# Nanobody variants against a bacterial DUF2200 domain-containing protein

Target sequence: MEKHRIYSVSVASVYPHYVAKAEKKGRTKAEVDEIICWLTGYGPQALDDQLAKNTSLENFFAQAPRMNPSRSLITGVICGVRVEEIQDTTMREIRYLDKLIDELAKGKAMDKILRK

Starting nanobody (VHH) sequence: QVQLVESGGGMVQPGGSLRLSCAASGFTFSFFSMSWVRRAPGKGPEWVSYINHNSSYTDYADSVKGRFTISRDNAKNTLYLQMNSLKPEDTALYYCAREAYTNDGLEIDIWGQGTQVTVSS

A model of the two together, with the target as the first chain:
């Protein structure tokens, strides 16, 4: 039940949460945007367009130009679960992003966040 | 200032109908998912219904399915709850609530003051 609501939530309502989380720790909106663009393949204008359209999280990831294949290198715990163990594709993509923003807020360097 | 103001409550006989409204201000209403929550006398809060930002997804508590319909008008910054076939057990203070995303899922961060619905013979 909860996964259906989260999937349908506007990315525009989620995005300010990520920016606020980063800025409280001295990181920047530009770094948040760079993480999102790295993960999804959206360019900066395409990301802005998705935010302006109020695209749902599910559709945001489904419409991504190219989900970064190096995202499979993202491991570890976020929200009490290990991201590499999540089976549902949509939930895994959401938790990948949550994990990367958490790393940013905890001070990890961008070149370590953006896996290669 | 962020505000949610409910209206449309009142007294109605069993089997009757009411339509609740919730006027939103101080934030971009069209960005947010919304819920109705009710609190019956002597009881804790009970979630009633949910709608996402663009109305493409709705959900209802089993106790109200088929009788209540949630809707929204983003141009008017207003959330609605149509309540049909009302029963005495629907008697409660009904709150409009804004859902906010957290790492653990959705969480209510803004509540209205509530509007009283009383279903009695």
């Amino acid at each position: 039940m909860e996964k259906h609501r989260i999937y349908s939530v506007s990315v525009a309502s989620v995005y300010p949460h990520y920016v606020a989380k980063a800025e409280k720790k001295g990181r920047t909106k530009a770094e948040v945007d760079e993480i999102i663009c790295w993960l999804t393949g959206y360019g900066p204008q395409a990301l802005d367009d998705q935010l302006a359209k109020n695209t749902s999280l599910e559709n945001f990831f489904a419409q991504a130009p190219r989900m970064n294949p190096s995202r499979s290198l993202i491991t570890g715990v976020i929200c009490g679960v290990r991201v590499e163990e999540i089976q549902d594709t949509t939930m895994r993509e959401i938790r990948y992003l949550d994990k990367l923003i958490d790393e940013l807020a905890k001070g990890k360097a961008m070149d370590k966040i953006l896996r290669k | 200032q962020v505000q949610l103001v409910e209206s449309g409550g009142g007294m109605v006989q069993p089997g009757g109908s009411l339509r609740l409204s919730c006027a939103a201000s101080g934030f971009t209403f069209s960005f947010f998912s919304m819920s109705w929550v009710r609190r019956a006398p002597g009881k804790g809060p009970e979630w009633v219904s949910y709608i996402n930002h663009n109305s493409s997804y709705t959900d209802y508590a089993d106790s109200v399915k088929g009788r209540f319909t949630i809707s929204r008008d983003n141009a008017k910054n207003t959330l609605y709850l149509q309540m049909n076939s009302l029963k005495p057990e629907d008697t409660a203070l009904y709150y409009c609530a804004r859902e906010a995303y957290t790492n653990d899922g959705l969480e209510i961060d803004i509540w209205g003051q509530g509007t009283q619905v009383t279903v009695s013979s």

The site was largely helical, centred on the target's stretch from His4 to Tyr18, with Asn54, Cys79 and Asp98 also within the binder's reach. In the starting design, CDR1 lay against the target's Ala12, Ser13 and Asn54, and CDR2 ran past Arg5, Ser8 and Ser10. CDR3 reached the target's Ile6, Val14, His17 and Tyr18.

All structures and binding effects here were computed, so they are plausible estimates rather than measurements. Each variant was made from, and compared with, the best design at that point, called the parent. Substitutions were carried forward only where stated.

## CDR2 and the tip of CDR3

N52T+Y57F changed two CDR2 residues. Asn52 had rested against the target's Ser8 and hydrogen-bonded to its backbone, while Tyr57 had covered the target's His4, Arg5 and Ser8. With the pair in place, predicted binding was much weaker than for the parent. No reliable pose emerged. Threonine may have been unable to replace the amide's hydrogen bond, though the two substitutions were not separated.

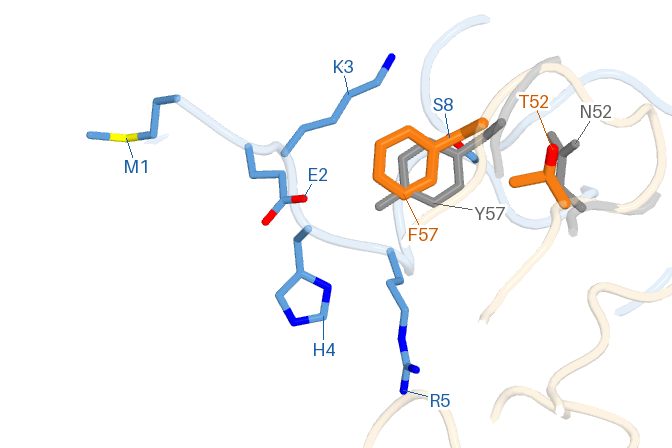
N52T+Y57F near the target's His4, Arg5 and Ser8, with old side chains in gray, new ones in orange and target residues in blue. Each close-up shows one of several predicted models, with close polar atoms joined by dashes; the text follows the consensus of the predictions, so the two can differ.

D104A removed a CDR3 carboxylate that had only grazed the target's Cys79. The prediction flagged it as probably neutral for affinity, and the parent was kept. Ala104 made no consistent contact with the target, suggesting that the acidic side chain had contributed little in this setting.

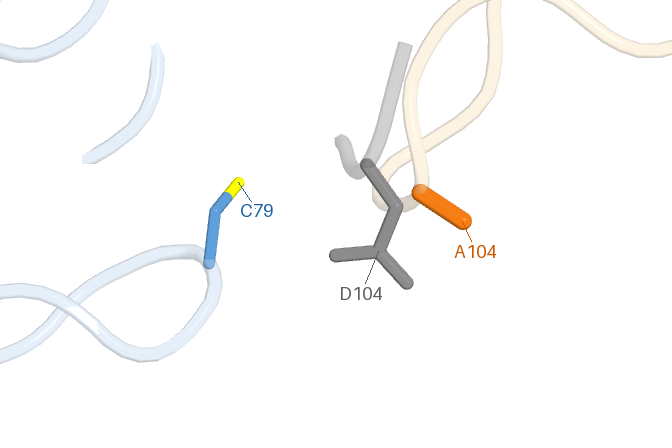
D104A beside the target's Cys79.

N52P replaced the binder's amide that bonded to the backbone of the target's Ser8. In this variant, the association was predicted to be weaker than in the parent. The binder could not be placed with confidence. Proline has no hydrogen-bond donor and restricts the backbone, and either property could have disturbed CDR2.

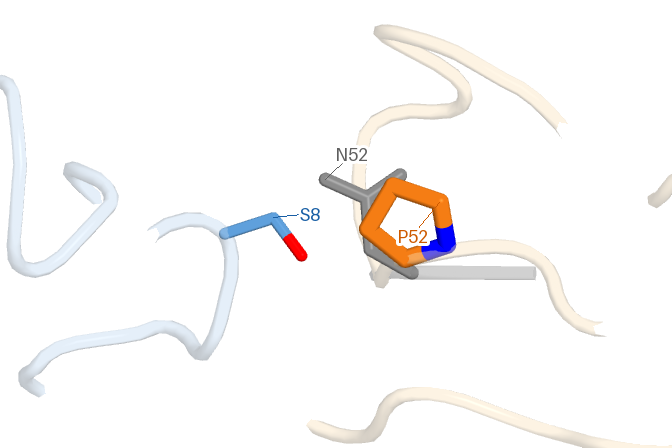
N52P beside the target's Ser8.

N52Y+H53S altered the same Ser8 contact along with the binder's His53, which had lain against the target's Ser10, Asn54 and Ser56 and bonded to the Asn54 backbone. The pair sharply lowered predicted affinity. The pose was uncertain, but a bulky ring at 52 and a small serine at 53 plausibly spoiled the loop's fit.

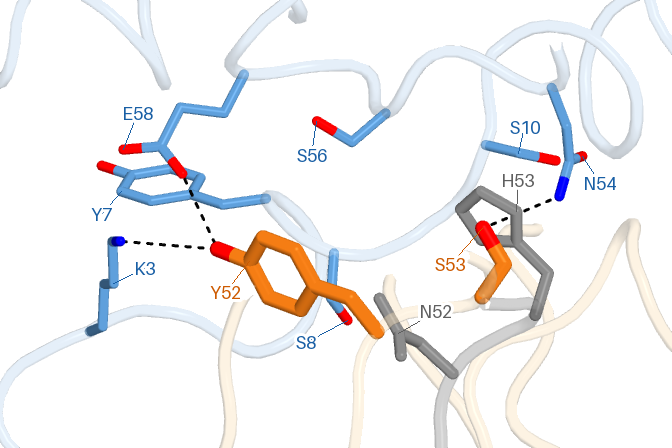
N52Y+H53S among the target's Ser8, Ser10, Asn54 and Ser56.

N52Q kept the amide that faced the target's Ser8 but lengthened the side chain by one methylene. With N52Q in place, computed binding was far weaker than for the parent. No dependable complex was obtained. The backbone hydrogen bond probably required the amide at asparagine's particular reach.

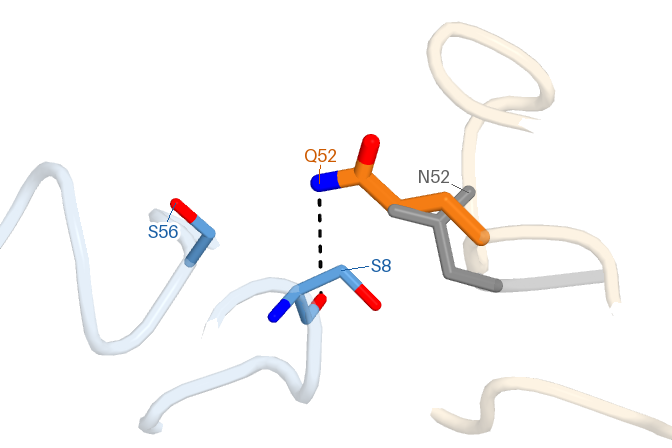
N52Q near the target's Ser8 and Ser56.

## CDR3 against the helices

Y101F removed the hydroxyl from the binder's Tyr101, which had nestled among the target's Ile6, Val14, His17 and Tyr18 and hydrogen-bonded to Asp98. It was flagged for a predicted loss of affinity. Phe101 still met Val14, His17 and Tyr18 but lost Ile6 and Asp98. A new bond from the binder's Phe31 backbone to the target's Ser10 apparently did not make up for the missing hydroxyl.

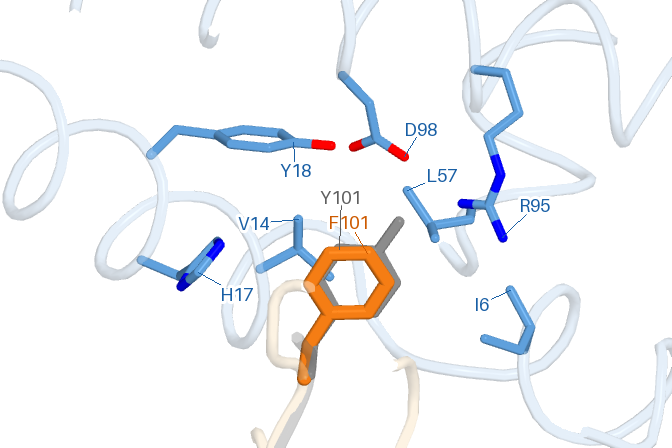
Y101F among the target's Ile6, Val14, His17, Tyr18 and Asp98.

H53F+Y101F put phenylalanine in place of two polar rings, which had bonded to the target's Asn54 backbone and Asp98, respectively. In this variant, the modelled interaction was weaker than in the parent. Phe53 spread across the target's Ser8, Val9, Ser10, Asn54 and Ser56, and Phe101 touched Ile6, Val14 and Tyr18. The binder's Ser30 backbone gained a bond to the target's Asn54. Both original hydrogen bonds were gone, however, and wider packing at 53 seemed not to compensate.

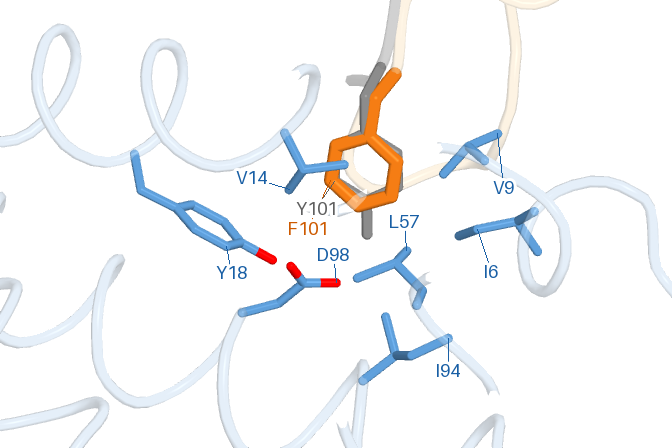
Y101F from the H53F+Y101F variant, with the target's Ile6, Val14, Tyr18 and Asp98.

Y57N+Y101M exchanged the binder's tyrosine over the target's His4, Arg5 and Ser8, and the one bonded to Asp98. The effect on predicted affinity was a large drop. No trustworthy pose remained. Flexible methionine offers neither a flat ring nor a hydroxyl, which may have mattered, although Asn57 could also have contributed.

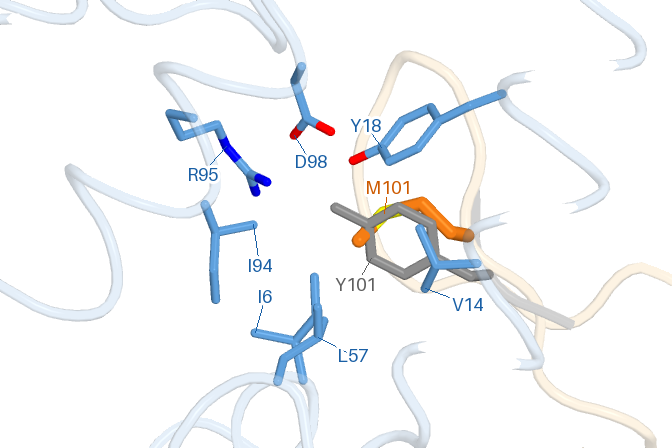
Y101M near the target's Ile6, Val14, Tyr18 and Asp98.

## CDR1 and position 57 of CDR2

F31S shrank a CDR1 side chain that had leaned on the target's Ala12 and Asn54. With F31S in place, predicted binding was stronger, and this variant became the parent. Ser31 hydrogen-bonded to the target's Asn54 and, through its backbone, to Ser10. A small hydroxyl-bearing residue probably suited this mostly polar patch better than a hydrophobic ring.

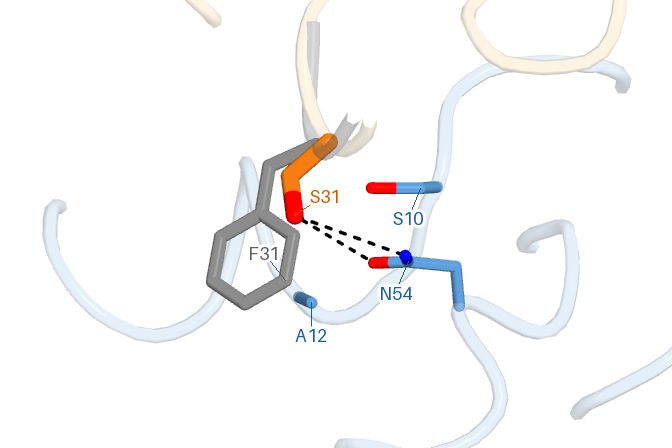
F31S beside the target's Ser10, Ala12 and Asn54.

F32Y+Y57A added a hydroxyl to the ring resting on the target's Ser13 and removed the ring covering His4, Arg5 and Ser8. The pair was flagged for a predicted affinity gain, and both substitutions joined F31S in the parent. Tyr32 stayed on Ser13, while Ala57 only brushed Ser8. These contacts did not explain the gain, but they suggested that a ring at 57 was dispensable.

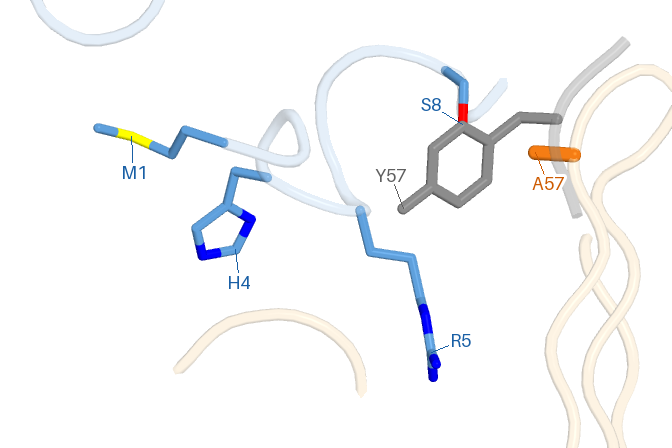
Y57A near the target's Met1, His4, Arg5 and Ser8.

S31Y+Y32F replaced the serine bonded to the target's Ser10 and Asn54, and returned the ring on Ser13 to phenylalanine. In this variant, binding was expected to be weaker than in the parent. Tyr31 kept the backbone bond to Ser10 and lay against Ala12 and Asn54, while Phe32 remained on Ser13. Elsewhere, the binder's Trp47 gained contact with the target's Arg5, and its Asn52 and His53 added contacts with Ser8. Losing the hydrogen bond from position 31 to Asn54 may have outweighed these, though Y32F could have shared the cost.

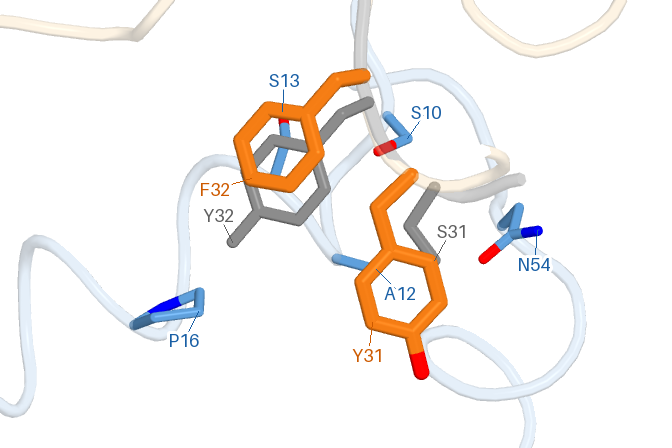
S31Y+Y32F with the target's Ser10, Ala12, Ser13 and Asn54.

## Polar contacts across the loops

N52E+Y101N changed the binder's link to the target's Ser8 backbone together with Tyr101. In this parent, Tyr101 sat against the target's Ile6, Val14, His17, Tyr18 and Asp98, hydrogen-bonding to Arg95 and Asp98 and, through its backbone, to His17. The pair greatly reduced computed affinity. The binding geometry was unresolved. Asparagine was probably too short to fill the tyrosine's place, and glutamate lacked the amide donor at 52.

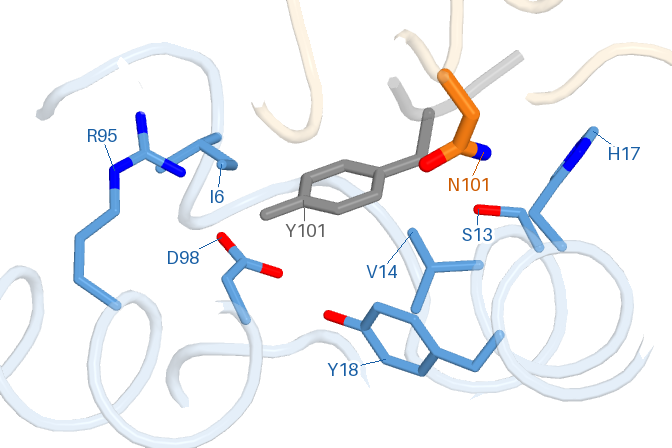
Y101N among the target's Val14, His17, Tyr18, Arg95 and Asp98.

Y101F was then made on this parent, where the tyrosine bonded to both Arg95 and Asp98 of the target. With the substitution in place, predicted binding was much weaker than for the parent. This time no convincing pose was found. Since only the hydroxyl had been removed, its hydrogen bonds likely helped to seat CDR3.

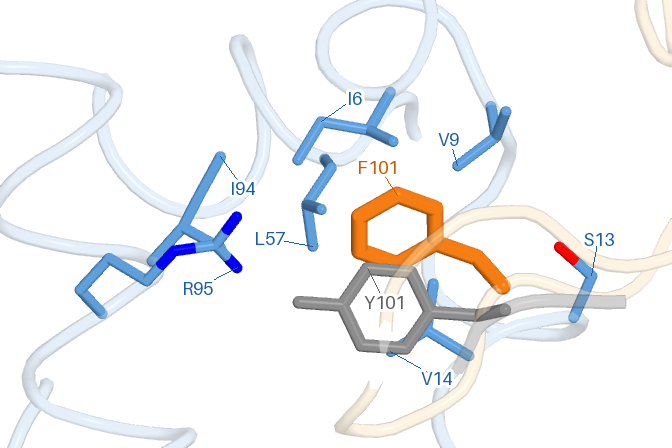
Y101F laid onto the parent's pose, near the target's Ile6, Val14, Ile94 and Arg95.

S31Y+N52T replaced the serine bonded to the target's Ser10 and Asn54 and the asparagine bonded to the Ser8 backbone. The prediction flagged a large affinity loss. Tyr31 touched Ala12 and Asn54, and Thr52 touched Ser8, but neither formed a hydrogen bond. The salt bridge to the target's Arg5 passed from the binder's Asp59 to Glu99. Simple packing appeared to be a poor substitute for the polar links.

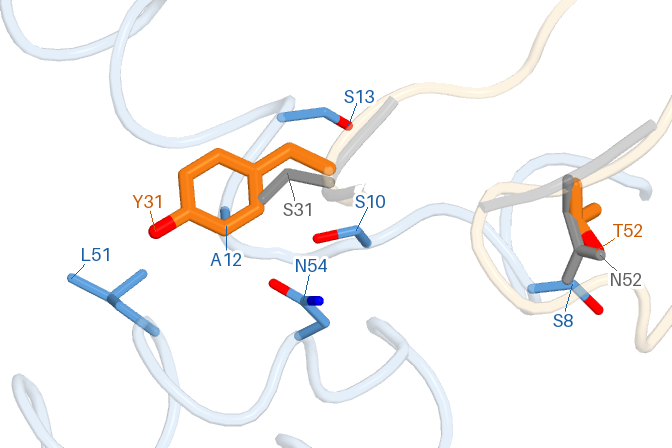
S31Y+N52T near the target's Ser8, Ser10, Ala12 and Asn54.

D59E+Y101I lengthened the acid paired with the target's Arg5 and replaced the tyrosine bonded to Arg95 and Asp98. In this variant, the predicted hold on the target was far weaker than in the parent. Its contacts could not be assigned reliably. Isoleucine's lack of a ring and hydroxyl was a likely cause, consistent with the other changes at 101, but the effect of Glu59 alone remained unknown.

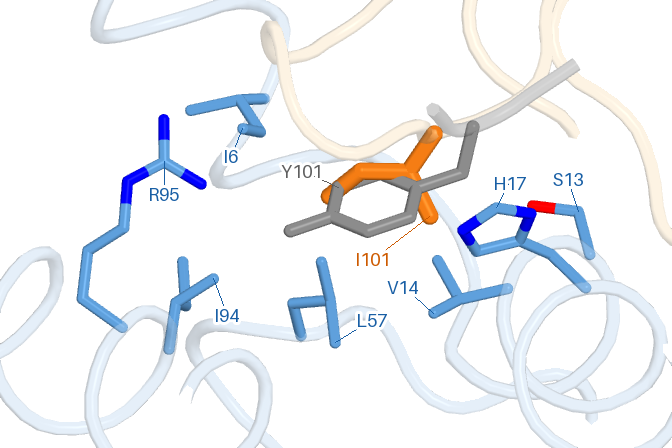
Y101I among the target's Ile6, Val14, His17, Ile94 and Arg95.

S31Q+N52T again changed the binder residues bonded to the target's Ser10, Asn54 and Ser8. Together they cut modelled affinity steeply. Gln31 kept the backbone bond to Ser10 and touched Ala12 but lost Asn54, while Thr52 merely rested on Ser8. The binder's His53 lost a bond to the Ser10 backbone, and Glu99 again replaced Asp59 as partner to the target's Arg5. The missing Ser8 hydrogen bond plausibly contributed, given the other results at 52.

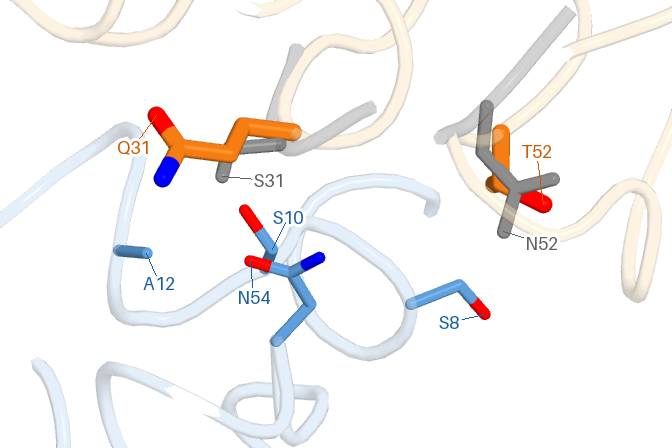
S31Q+N52T with the target's Ser8, Ser10, Ala12 and Asn54.

## The surfaces around the target's Val9 and Cys79

S33Y+N103G enlarged a CDR1 serine that had scarcely reached the target's Val9 and removed a CDR3 side chain that had rested on Cys79. With both in place, predicted binding was stronger than for the parent, and both were kept. Tyr33 lay across the target's Arg5, Ser8 and Val9 and hydrogen-bonded to the Arg5 backbone. The backbones of the binder's Gly103 and Asp104 bonded to the target's Arg95.

Elsewhere, the binder's Ser31 backbone bonded to the target's Ser13, and Glu99 took over the Arg5 salt bridge from Asp59. The binder's His53 lost its bond to the target's Ser10 backbone, and Leu106 left Val9. Tyrosine may have filled unused space while glycine let CDR3 settle against Arg95, but neither was tested alone.

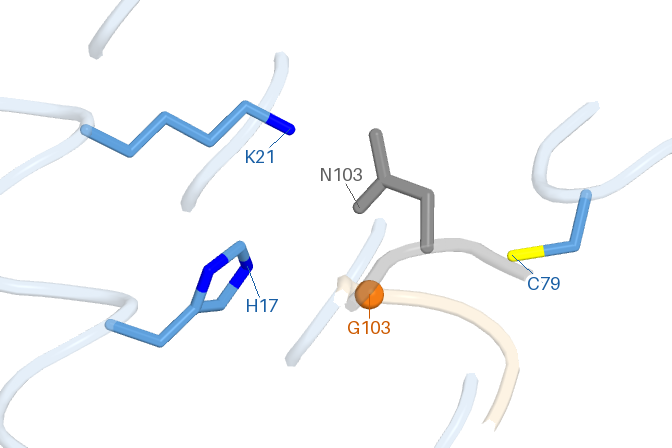
N103G near the target's His17, Lys21 and Cys79.

## The whole interface

The best design carried F31S+F32Y+S33Y+Y57A+N103G. It was predicted to bind far better than the starting nanobody, with a confidently modelled interface.

Final sequence: QVQLVESGGGMVQPGGSLRLSCAASGFTFSSYYMSWVRRAPGKGPEWVSYINHNSSATDYADSVKGRFTISRDNAKNTLYLQMNSLKPEDTALYYCAREAYTGDGLEIDIWGQGTQVTVSS

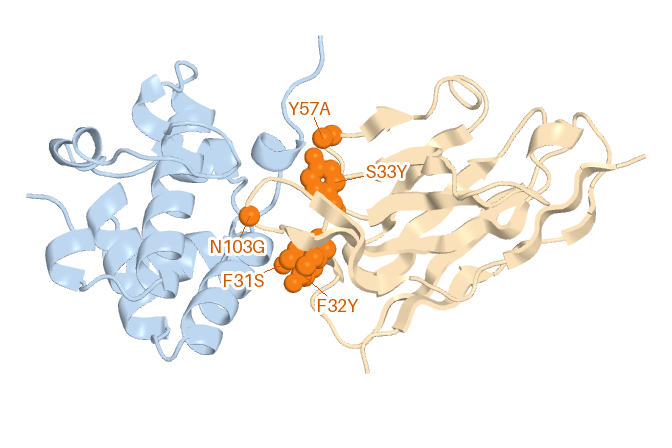
The final complex, with the target in pale blue, the binder in pale orange and side chains that differ from the start as orange spheres.

The predictions favored a binder anchored by Asn52 and Tyr101. Position 52 called for a short amide that could bond to the target's Ser8 backbone. Position 101 called for a ring against the target's Ile6, Val14, His17 and Tyr18, with a hydroxyl for Arg95 and Asp98. Every variant that altered either anchor fared worse, even the conservative N52Q and Y101F.

Around those anchors, the predictions favored a small polar serine at 31, facing the target's Asn54. The best design also retained His53, bonded to the Asn54 backbone, and met the target's Arg5 with Tyr50, Leu106 and acidic Glu99. Tyr32 with Ala57, and Tyr33 with Gly103, were supported only as pairs. The changes to avoid, by these predictions, were bulk at 31, a different length or shape at 52, and any loss of the hydroxyl at 101.